Mutating a nanobody against the Dabb protein of Euzebya

The target, the stress responsive alpha-beta barrel domain protein Dabb from Euzebya, or possibly one domain of it, has the sequence: MLTHIVLFDVDTPDNAEEVVRRLTEMAPKIDVVESLEVGRDVIGSDRSWQIGLIVKLADRDALDTYATHPEHVAVLEFIRAVVTRSAAVDFIS

The starting nanobody has the sequence: QVQLQESGGGLVQAGGSLRLSCAASGTSSSLGIMGWYRQAPGKEREFVATIFYVGGTDYADSVKGRFTISRDNAKNTVYLQMNSLKPEDTAVYYCAVARGLVLESERDVAYWGQGTQVTVSS

Backbone model:
Amino acid sequence: MLTHIVLFDVDTPDNAEEVVRRLTEMAPKIDVVESLEVGRDVIGSDRSWQIGLIVKLADRDALDTYATHPEHVAVLEFIRAVVTRSAAVDFIS
Amino acid sequence: QVQLQESGGGLVQAGGSLRLSCAASGTSSSLGIMGWYRQAPGKEREFVATIFYVGGTDYADSVKGRFTISRDNAKNTVYLQMNSLKPEDTAVYYCAVARGLVLESERDVAYWGQGTQVTVSS
């Protein structure tokens, strides 16, 4: 099991809602996605990020298939135009 | 298909400044997240700085306060202003475009530039 986690901020709250919507709608279109959770932060502390994404995948090959999948690429193109900061971690468990 | 061309490298005395440029060609769409990496002799290529399309930035701890990344989206060009240069900044500097939403390791890079040498003498 590979867990792909991304934290990111975007330029406006409206774009944050749009990112969450697009990622949510994307998940059932990508067969290798075993689960996807995405949401907006509810705490708002100095160390908080605006958006959290958790994707569970079978392995590194599934991560590569996810990363290059046309549905993911389309969402990623939107996110890249609005993202102001991001971080990620990938781990096997 | 995307081509990245760095310029502005050279030899400089410690305490000096240089400005690197990276021009991108071969695409009609925005290049999203761009950045700089460097490779010193005998070392792995390491992250230096990243800039997001809307202007957010992040830096490696070793260069914070000395280096400034900026971009001109109309020209598809990213810049690295390097001030207060130290001998340990000596490296080949590479422009990079992210494959995803982060630039932290070499695995995050979709496209690399050819590299430009920066040499800081003591």
């Amino acid at each position: 099991m590979l867990t792909h986690i991304v934290l990111f901020d975007v330029d406006t709250p409206d774009n944050a809602e749009e990112v969450v919507r697009r990622l949510t709608e994307m998940a059932p279109k990508i067969d290798v996605v075993e689960s996807l959770e995405v949401g907006r932060d509810v705490i708002g502390s100095d160390r908080s990020w605006q958006i959290g994404l958790i994707v569970k995948l079978a392995d590194r090959d599934a991560l590569d298939t996810y990363a290059t999948h046309p549905e993911h690429v389309a969402v990623l193109e939107f996110i890249r135009a609005v993202v102001t900061r991001s971080a990620a971690v990938d781990f096997i468990s | 298909q995307v081509q990245l061309q760095e310029s502005g490298g050279g030899l400089v005395q410690a305490g000096g400044s240089l400005r690197l440029s990276c021009a991108a060609s071969g695409t009609s769409s925005s290049l999203g997240i761009m950045g700089w990496y460097r490779q010193a002799p005998g070392k792995e290529r390491e992250f230096v700085a990243t800039i997001f399309y809307v202007g957010g930035t992040d830096y490696a701890d070793s260069v914070k306060g000395r280096f400034t990344i900026s971009r001109d989206n109309a020209k598809n060009t990213v810049y690295l202003q390097m001030n207060s240069l130290k001998p340990e900044d000596t490296a080949v500097y590479y422009c990079a475009v992210a494959r995803g939403l982060v630039l932290e390791s070499e695995r995050d890079v979709a496209y690399w530039g050819q590299g430009t040498q920066v040499t800081v003498s003591s």

The site on the target comprises helical residues Leu76, Glu77 and Ile79 to Val82, strand residues Val6, Phe8 and Thr84 to Ala88, and loop residues Asp11 and Val83. The starting nanobody has no reliable pose on the target. All mutations are in the nanobody, which is numbered sequentially rather than by an antibody scheme. Every structure and outcome here is a model prediction, and experiments might show something different.

The first step introduces Ser30Leu in CDR1, and predicted affinity rises. A credible pose now emerges, with Leu30 grazing the target's Glu77 and Arg80. Leucine could lie against the aliphatic stems of these charged side chains, although so light a contact hardly explains the gain. This variant becomes the best design so far.

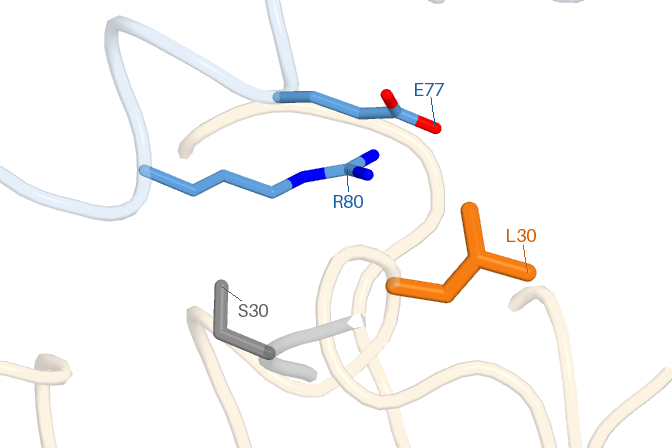
Ser30Leu near target Glu77 and Arg80, with the old binder laid onto the new pose, the old side chain gray, the new one orange and target residues blue. In every panel, a dashed line is a polar contact in that particular model; only those that persist from model to model count as bonds in the text.

With Phe52Leu + Gly56Ser in CDR2, computed binding goes down. Phe52 rests against target Val83, Thr84 and Arg85, while Gly56 brushes Thr84, and the variant has no dependable pose. Leucine may cover this stretch less well than a flat ring, or serine may restrict the loop. Neither mutation is kept.

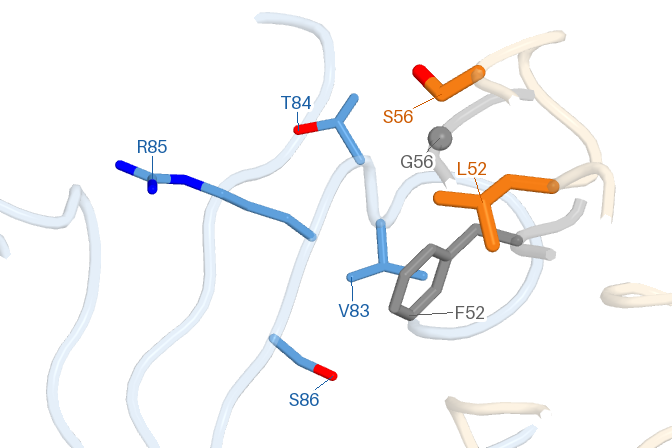
Phe52Leu + Gly56Ser beside target residues Val83 to Ser86.

Tyr53His + Arg99Ala + Arg107Ser underperforms in silico. Before mutation, Tyr53 in CDR2 leans on target Ala81. In CDR3, Arg99 has a backbone hydrogen bond to target Arg80, and Arg107 makes no lasting contact. Afterwards the pose is uncertain, so the loss cannot be traced to one position, and the set is dropped.

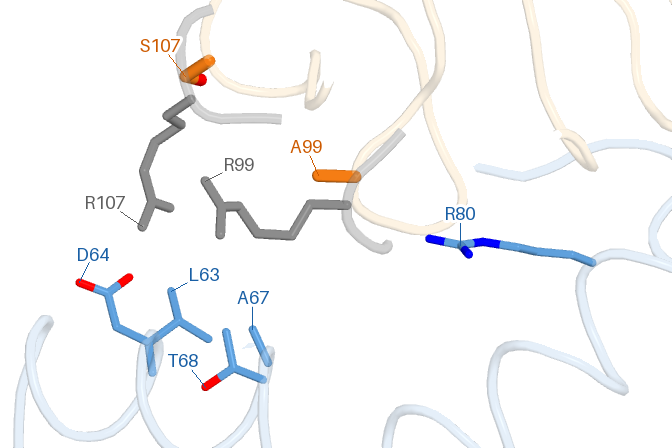
Arg99Ala and Arg107Ser, with target Leu63, Asp64, Ala67, Thr68 and Arg80.

Leu101Ile, made alone in CDR3, has a negative predicted effect. Leu101 nestles against target Leu76 and Ile79 and forms a backbone hydrogen bond to Ser86. Isoleucine is equally hydrophobic but branches closer to the backbone, and the model no longer settles on a pose. In this background the position seems sensitive to shape, and leucine stays.

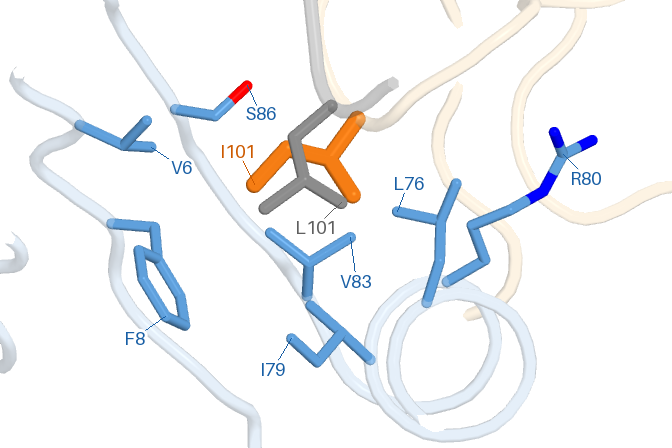
Leu101Ile among target Val6, Phe8, Leu76, Ile79, Arg80, Val83 and Ser86.

Predicted affinity falls steeply with Leu30Gln + Phe52Val + Tyr53Glu. These mutations replace the leucine near target Glu77 and Arg80, shrink the residue covering Val83 to Arg85, and put a charge where tyrosine meets Ala81. No convincing pose remains. Losing so much nonpolar surface at once is a plausible cause, and the variant is discarded.

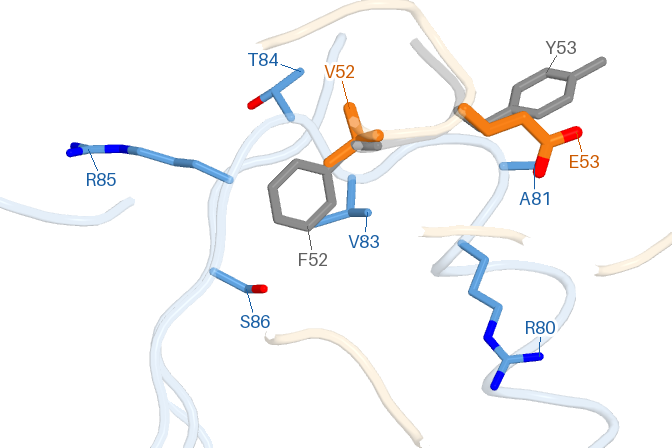
Phe52Val and Tyr53Glu, with target Arg80, Ala81 and Val83 to Ser86.

Arg99Gln + Leu101Gln is predicted to be severely damaging. Both original residues form backbone hydrogen bonds, to target Arg80 and Ser86 respectively, which glutamine could in principle preserve, yet the pose is lost. A polar amide is probably a poor replacement for leucine against target Leu76 and Ile79, though position 99 may contribute too. The pair is rejected.

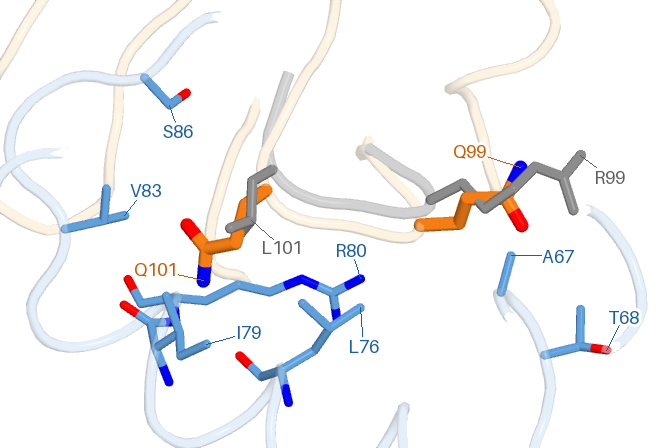
Leu101Gln + Arg99Gln laid onto the earlier pose, near target Leu76, Ile79, Arg80 and Ser86.

In the next step, Ala98Leu + Gly100Thr + Arg107Gly, computed binding goes down sharply. Ala98 skims target Arg80, Gly100 bonds to it through the backbone, and Arg107 has no stable partner. The variant cannot be placed with confidence. Larger side chains at 98 and 100 may crowd the approach to Arg80, and glycine at 107 may loosen the loop. The best design so far still carries only Ser30Leu.

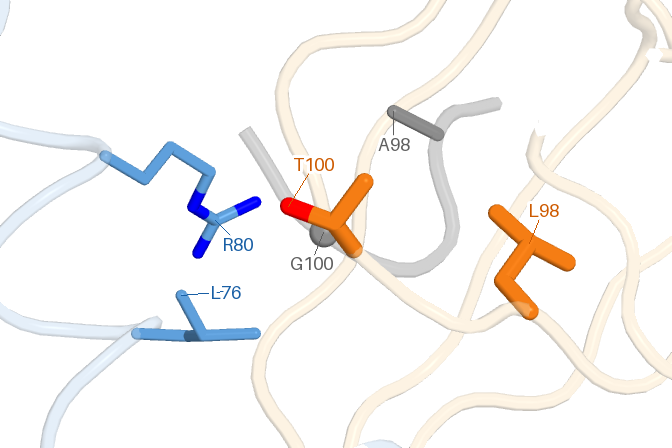
Gly100Thr and Ala98Leu near target Leu76 and Arg80.

Val54Ala + Leu101Ile + Arg107Ser outperforms that design in silico by a wide margin. In CDR2, Ala54 retains valine's contact with target Val82 but gives up Thr84. Ile101 keeps the backbone bond to target Ser86 and the contact with Ile79, while exchanging Leu76 for Val6 and Phe8. It thus reaches hydrophobic residues of the target's sheet, a suitable setting for an aliphatic side chain. Position 107 has no steady contact before or after. Since Leu101Ile alone lowers predicted affinity, the gain depends on one or both of its companions, perhaps because they let the loops sit differently. All three are carried forward.

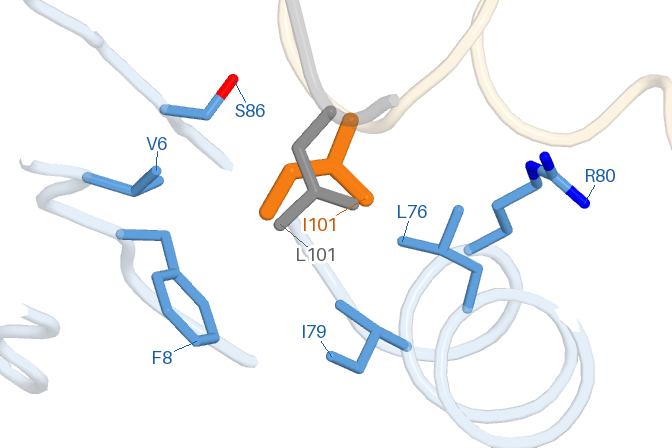
Leu101Ile with target Val6, Phe8, Leu76, Ile79, Arg80 and Ser86.

Val102Thr + Glu106Val, both in CDR3, is predicted to be advantageous. Valine at 102 lies along target Ser86, Ala87 and Ala88, whereas threonine meets only Ser86 and Ala87. Nanobody Ile101 also gains close contact with Ser86, and neither residue at 106 engages the target consistently. Threonine preserves the branched shape that suits an extended backbone, but the gain could equally come from removing the charge at 106. Both mutations join the best design so far.

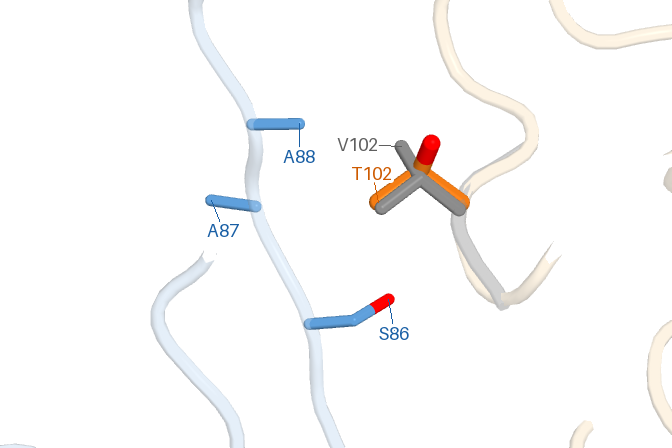
Val102Thr alongside target Ser86, Ala87 and Ala88.

For Arg99Ala + Thr102Val, the predicted effect is negative. Ala99 keeps the backbone bond to target Arg80, showing that this bond does not need arginine, and Val102 regains target Ala88. Elsewhere, nanobody Ile33 in CDR1 loses its contact with target Arg80, and Ile101 no longer presses against Ser86, although its hydrogen bond remains. Either mutation could be responsible, and neither is adopted here.

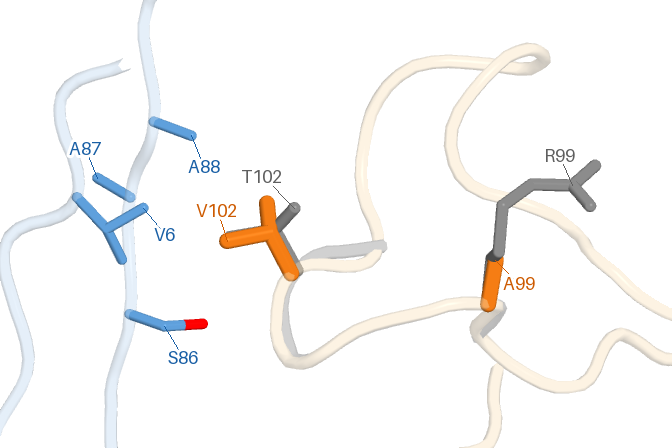
Thr102Val + Arg99Ala, with target Val6, Ser86, Ala87 and Ala88.

Leu30Gln + Tyr53Val + Ile101Phe sends computed binding far down. Leu30 has only a glancing contact with target Arg80 and Tyr53 rests on Ala81, whereas Ile101 fits among Val6, Phe8, Ile79 and Ser86. The variant has no trustworthy pose. A rigid ring may be too bulky for the space that isoleucine fills, but the accompanying mutations prevent a firm conclusion. The set is discarded.

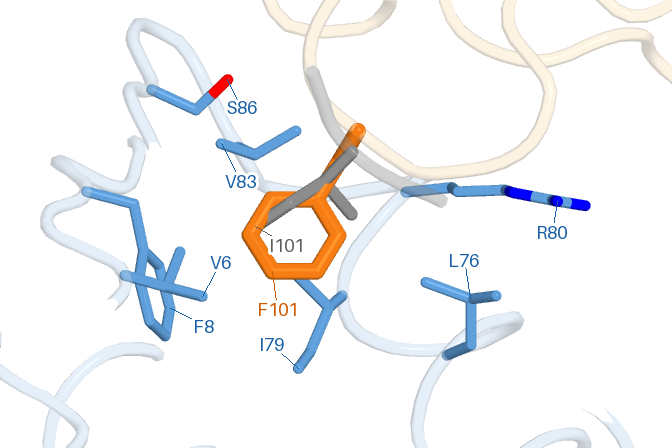
Ile101Phe among target Val6, Phe8, Leu76, Ile79, Arg80, Val83 and Ser86.

Gly100Val alone underperforms in silico. At this stage glycine only brushes target Leu76 and Arg80, while valine sits firmly against Leu76 and forms a backbone hydrogen bond to Arg80. The interface looks richer, so the contacts do not explain the result. Glycine may allow a backbone conformation that a branched residue strains, which would also fit the earlier variant containing threonine here. Gly100 stays.

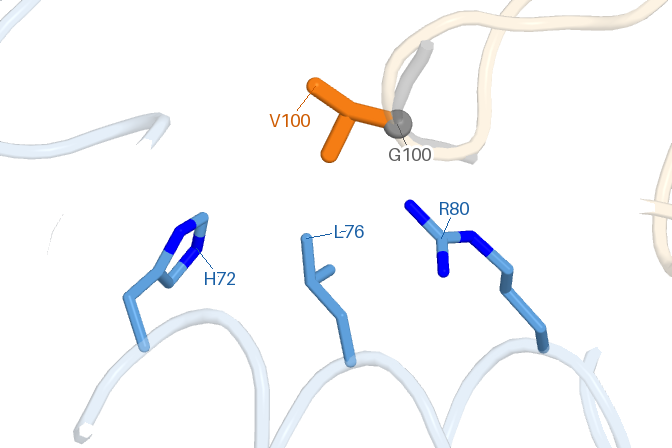
Gly100Val near target His72, Leu76 and Arg80.

Predicted affinity rises with Tyr53Lys + Thr102Val + Glu104Arg. Lys53 gives up tyrosine's contact with target Ala81 and only skims Arg80. Val102 meets target Ser86 and Ala87 just as threonine does, and Arg104 in CDR3 loses glutamate's faint contact with Ser86. The close contacts of nanobody Ile33 with Arg80 and Ile101 with Ser86 disappear, as they do with Arg99Ala + Thr102Val, so their loss need not be harmful. No new contact accounts for the gain. The added positive charge may complement a target that is acidic overall, although no salt bridge appears. This becomes the best design so far.

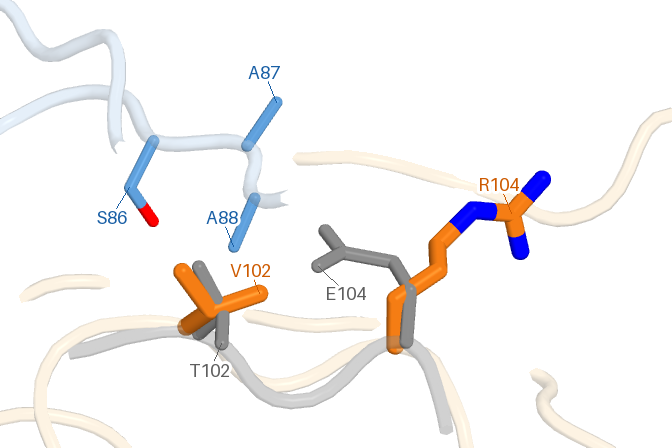
Thr102Val and Glu104Arg, with target Ser86, Ala87 and Ala88.

Phe52Ile + Ala54Tyr is predicted to be highly damaging. Phe52 now spans target Val83 to Ser86 and Ala54 sits against Val82, and with both replaced the pose becomes unreliable. Isoleucine lacks the broad face of the ring, while tyrosine may be too large for the place alanine occupies. Neither is retained.

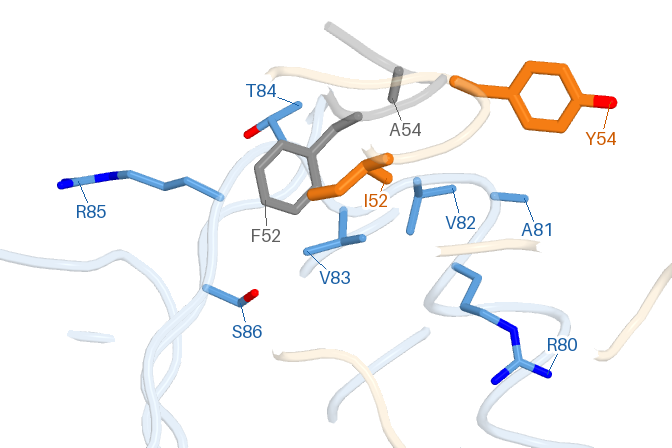
Phe52Ile + Ala54Tyr along target residues Arg80 to Ser86.

With Gly56Asn + Gly100Asn + Val102Pro, predicted affinity falls a long way. The glycines lie lightly against target Thr84 and Arg80 respectively, and Val102 runs beside Ser86 and Ala87. No clear pose survives. Proline could distort the backbone next to the hydrogen bond made by Ile101, and replacing the glycines may reshape both loops. The variant is set aside.

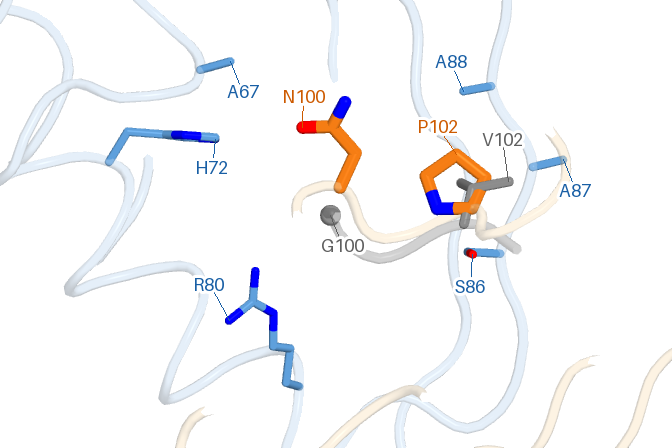
Val102Pro and Gly100Asn, with target Ala67, His72, Arg80 and Ser86 to Ala88.

Ser29Met + Phe52Leu has a strongly negative predicted effect. Ser29 in CDR1 just reaches target Glu77 and Arg80, while Phe52 covers Val83 to Ser86, and the variant again lacks a secure pose. Every variant that replaces Phe52 fares worse, which suggests that the ring matters, although it is never replaced alone. Both mutations are dropped.

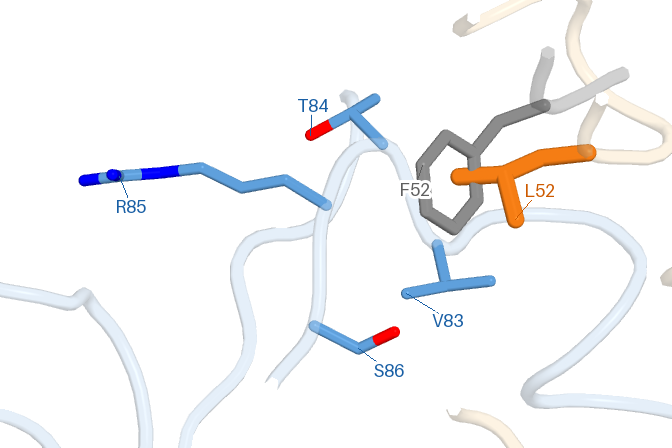
Phe52Leu beside target residues Val83 to Ser86.

The best design overall carries Ser30Leu + Tyr53Lys + Val54Ala + Leu101Ile + Glu104Arg + Glu106Val + Arg107Ser, with position 102 back at its original valine. It has a confident predicted interface, and its computed binding is far above that of the starting design. Its sequence is: QVQLQESGGGLVQAGGSLRLSCAASGTSSLLGIMGWYRQAPGKEREFVATIFKAGGTDYADSVKGRFTISRDNAKNTVYLQMNSLKPEDTAVYYCAVARGIVLRSVSDVAYWGQGTQVTVSS

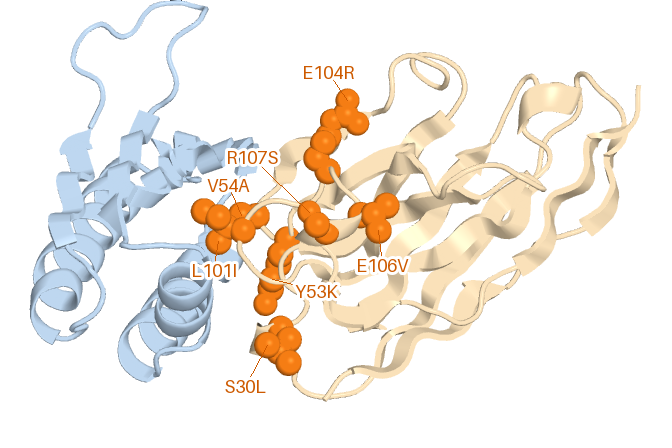
The whole final complex, with the target pale blue, the binder pale orange and side chains that differ from the start as orange spheres.

The predictions favor a binder that covers the end of the target's helix and the adjoining strand with nonpolar side chains and backbone hydrogen bonds. In CDR3, position 101 suits an aliphatic residue that reaches target Val6, Phe8 and Ile79 while its backbone bonds to Ser86. Isoleucine does this, though its advantage appears only together with Val54Ala + Arg107Ser. Arg99 supplies a backbone bond to target Arg80, position 100 is best left as glycine, and position 102 accepts valine or threonine against Ser86 and Ala87. In the other loops, the predictions favor phenylalanine at 52 over target Val83 to Ser86, a small residue at 54 against Val82, Ile33 against Val83, and leucine over serine at 30. Beyond the main contacts, the favored designs lose the acidic residues at 104 and 106.

The predictions argue against adding a side chain at 100, even one that makes new contacts. With less certainty, because these mutations come only in combinations, they also disfavor an aliphatic residue at 52, bulk at 54 or 98, glutamine or phenylalanine at 101, and proline at 102.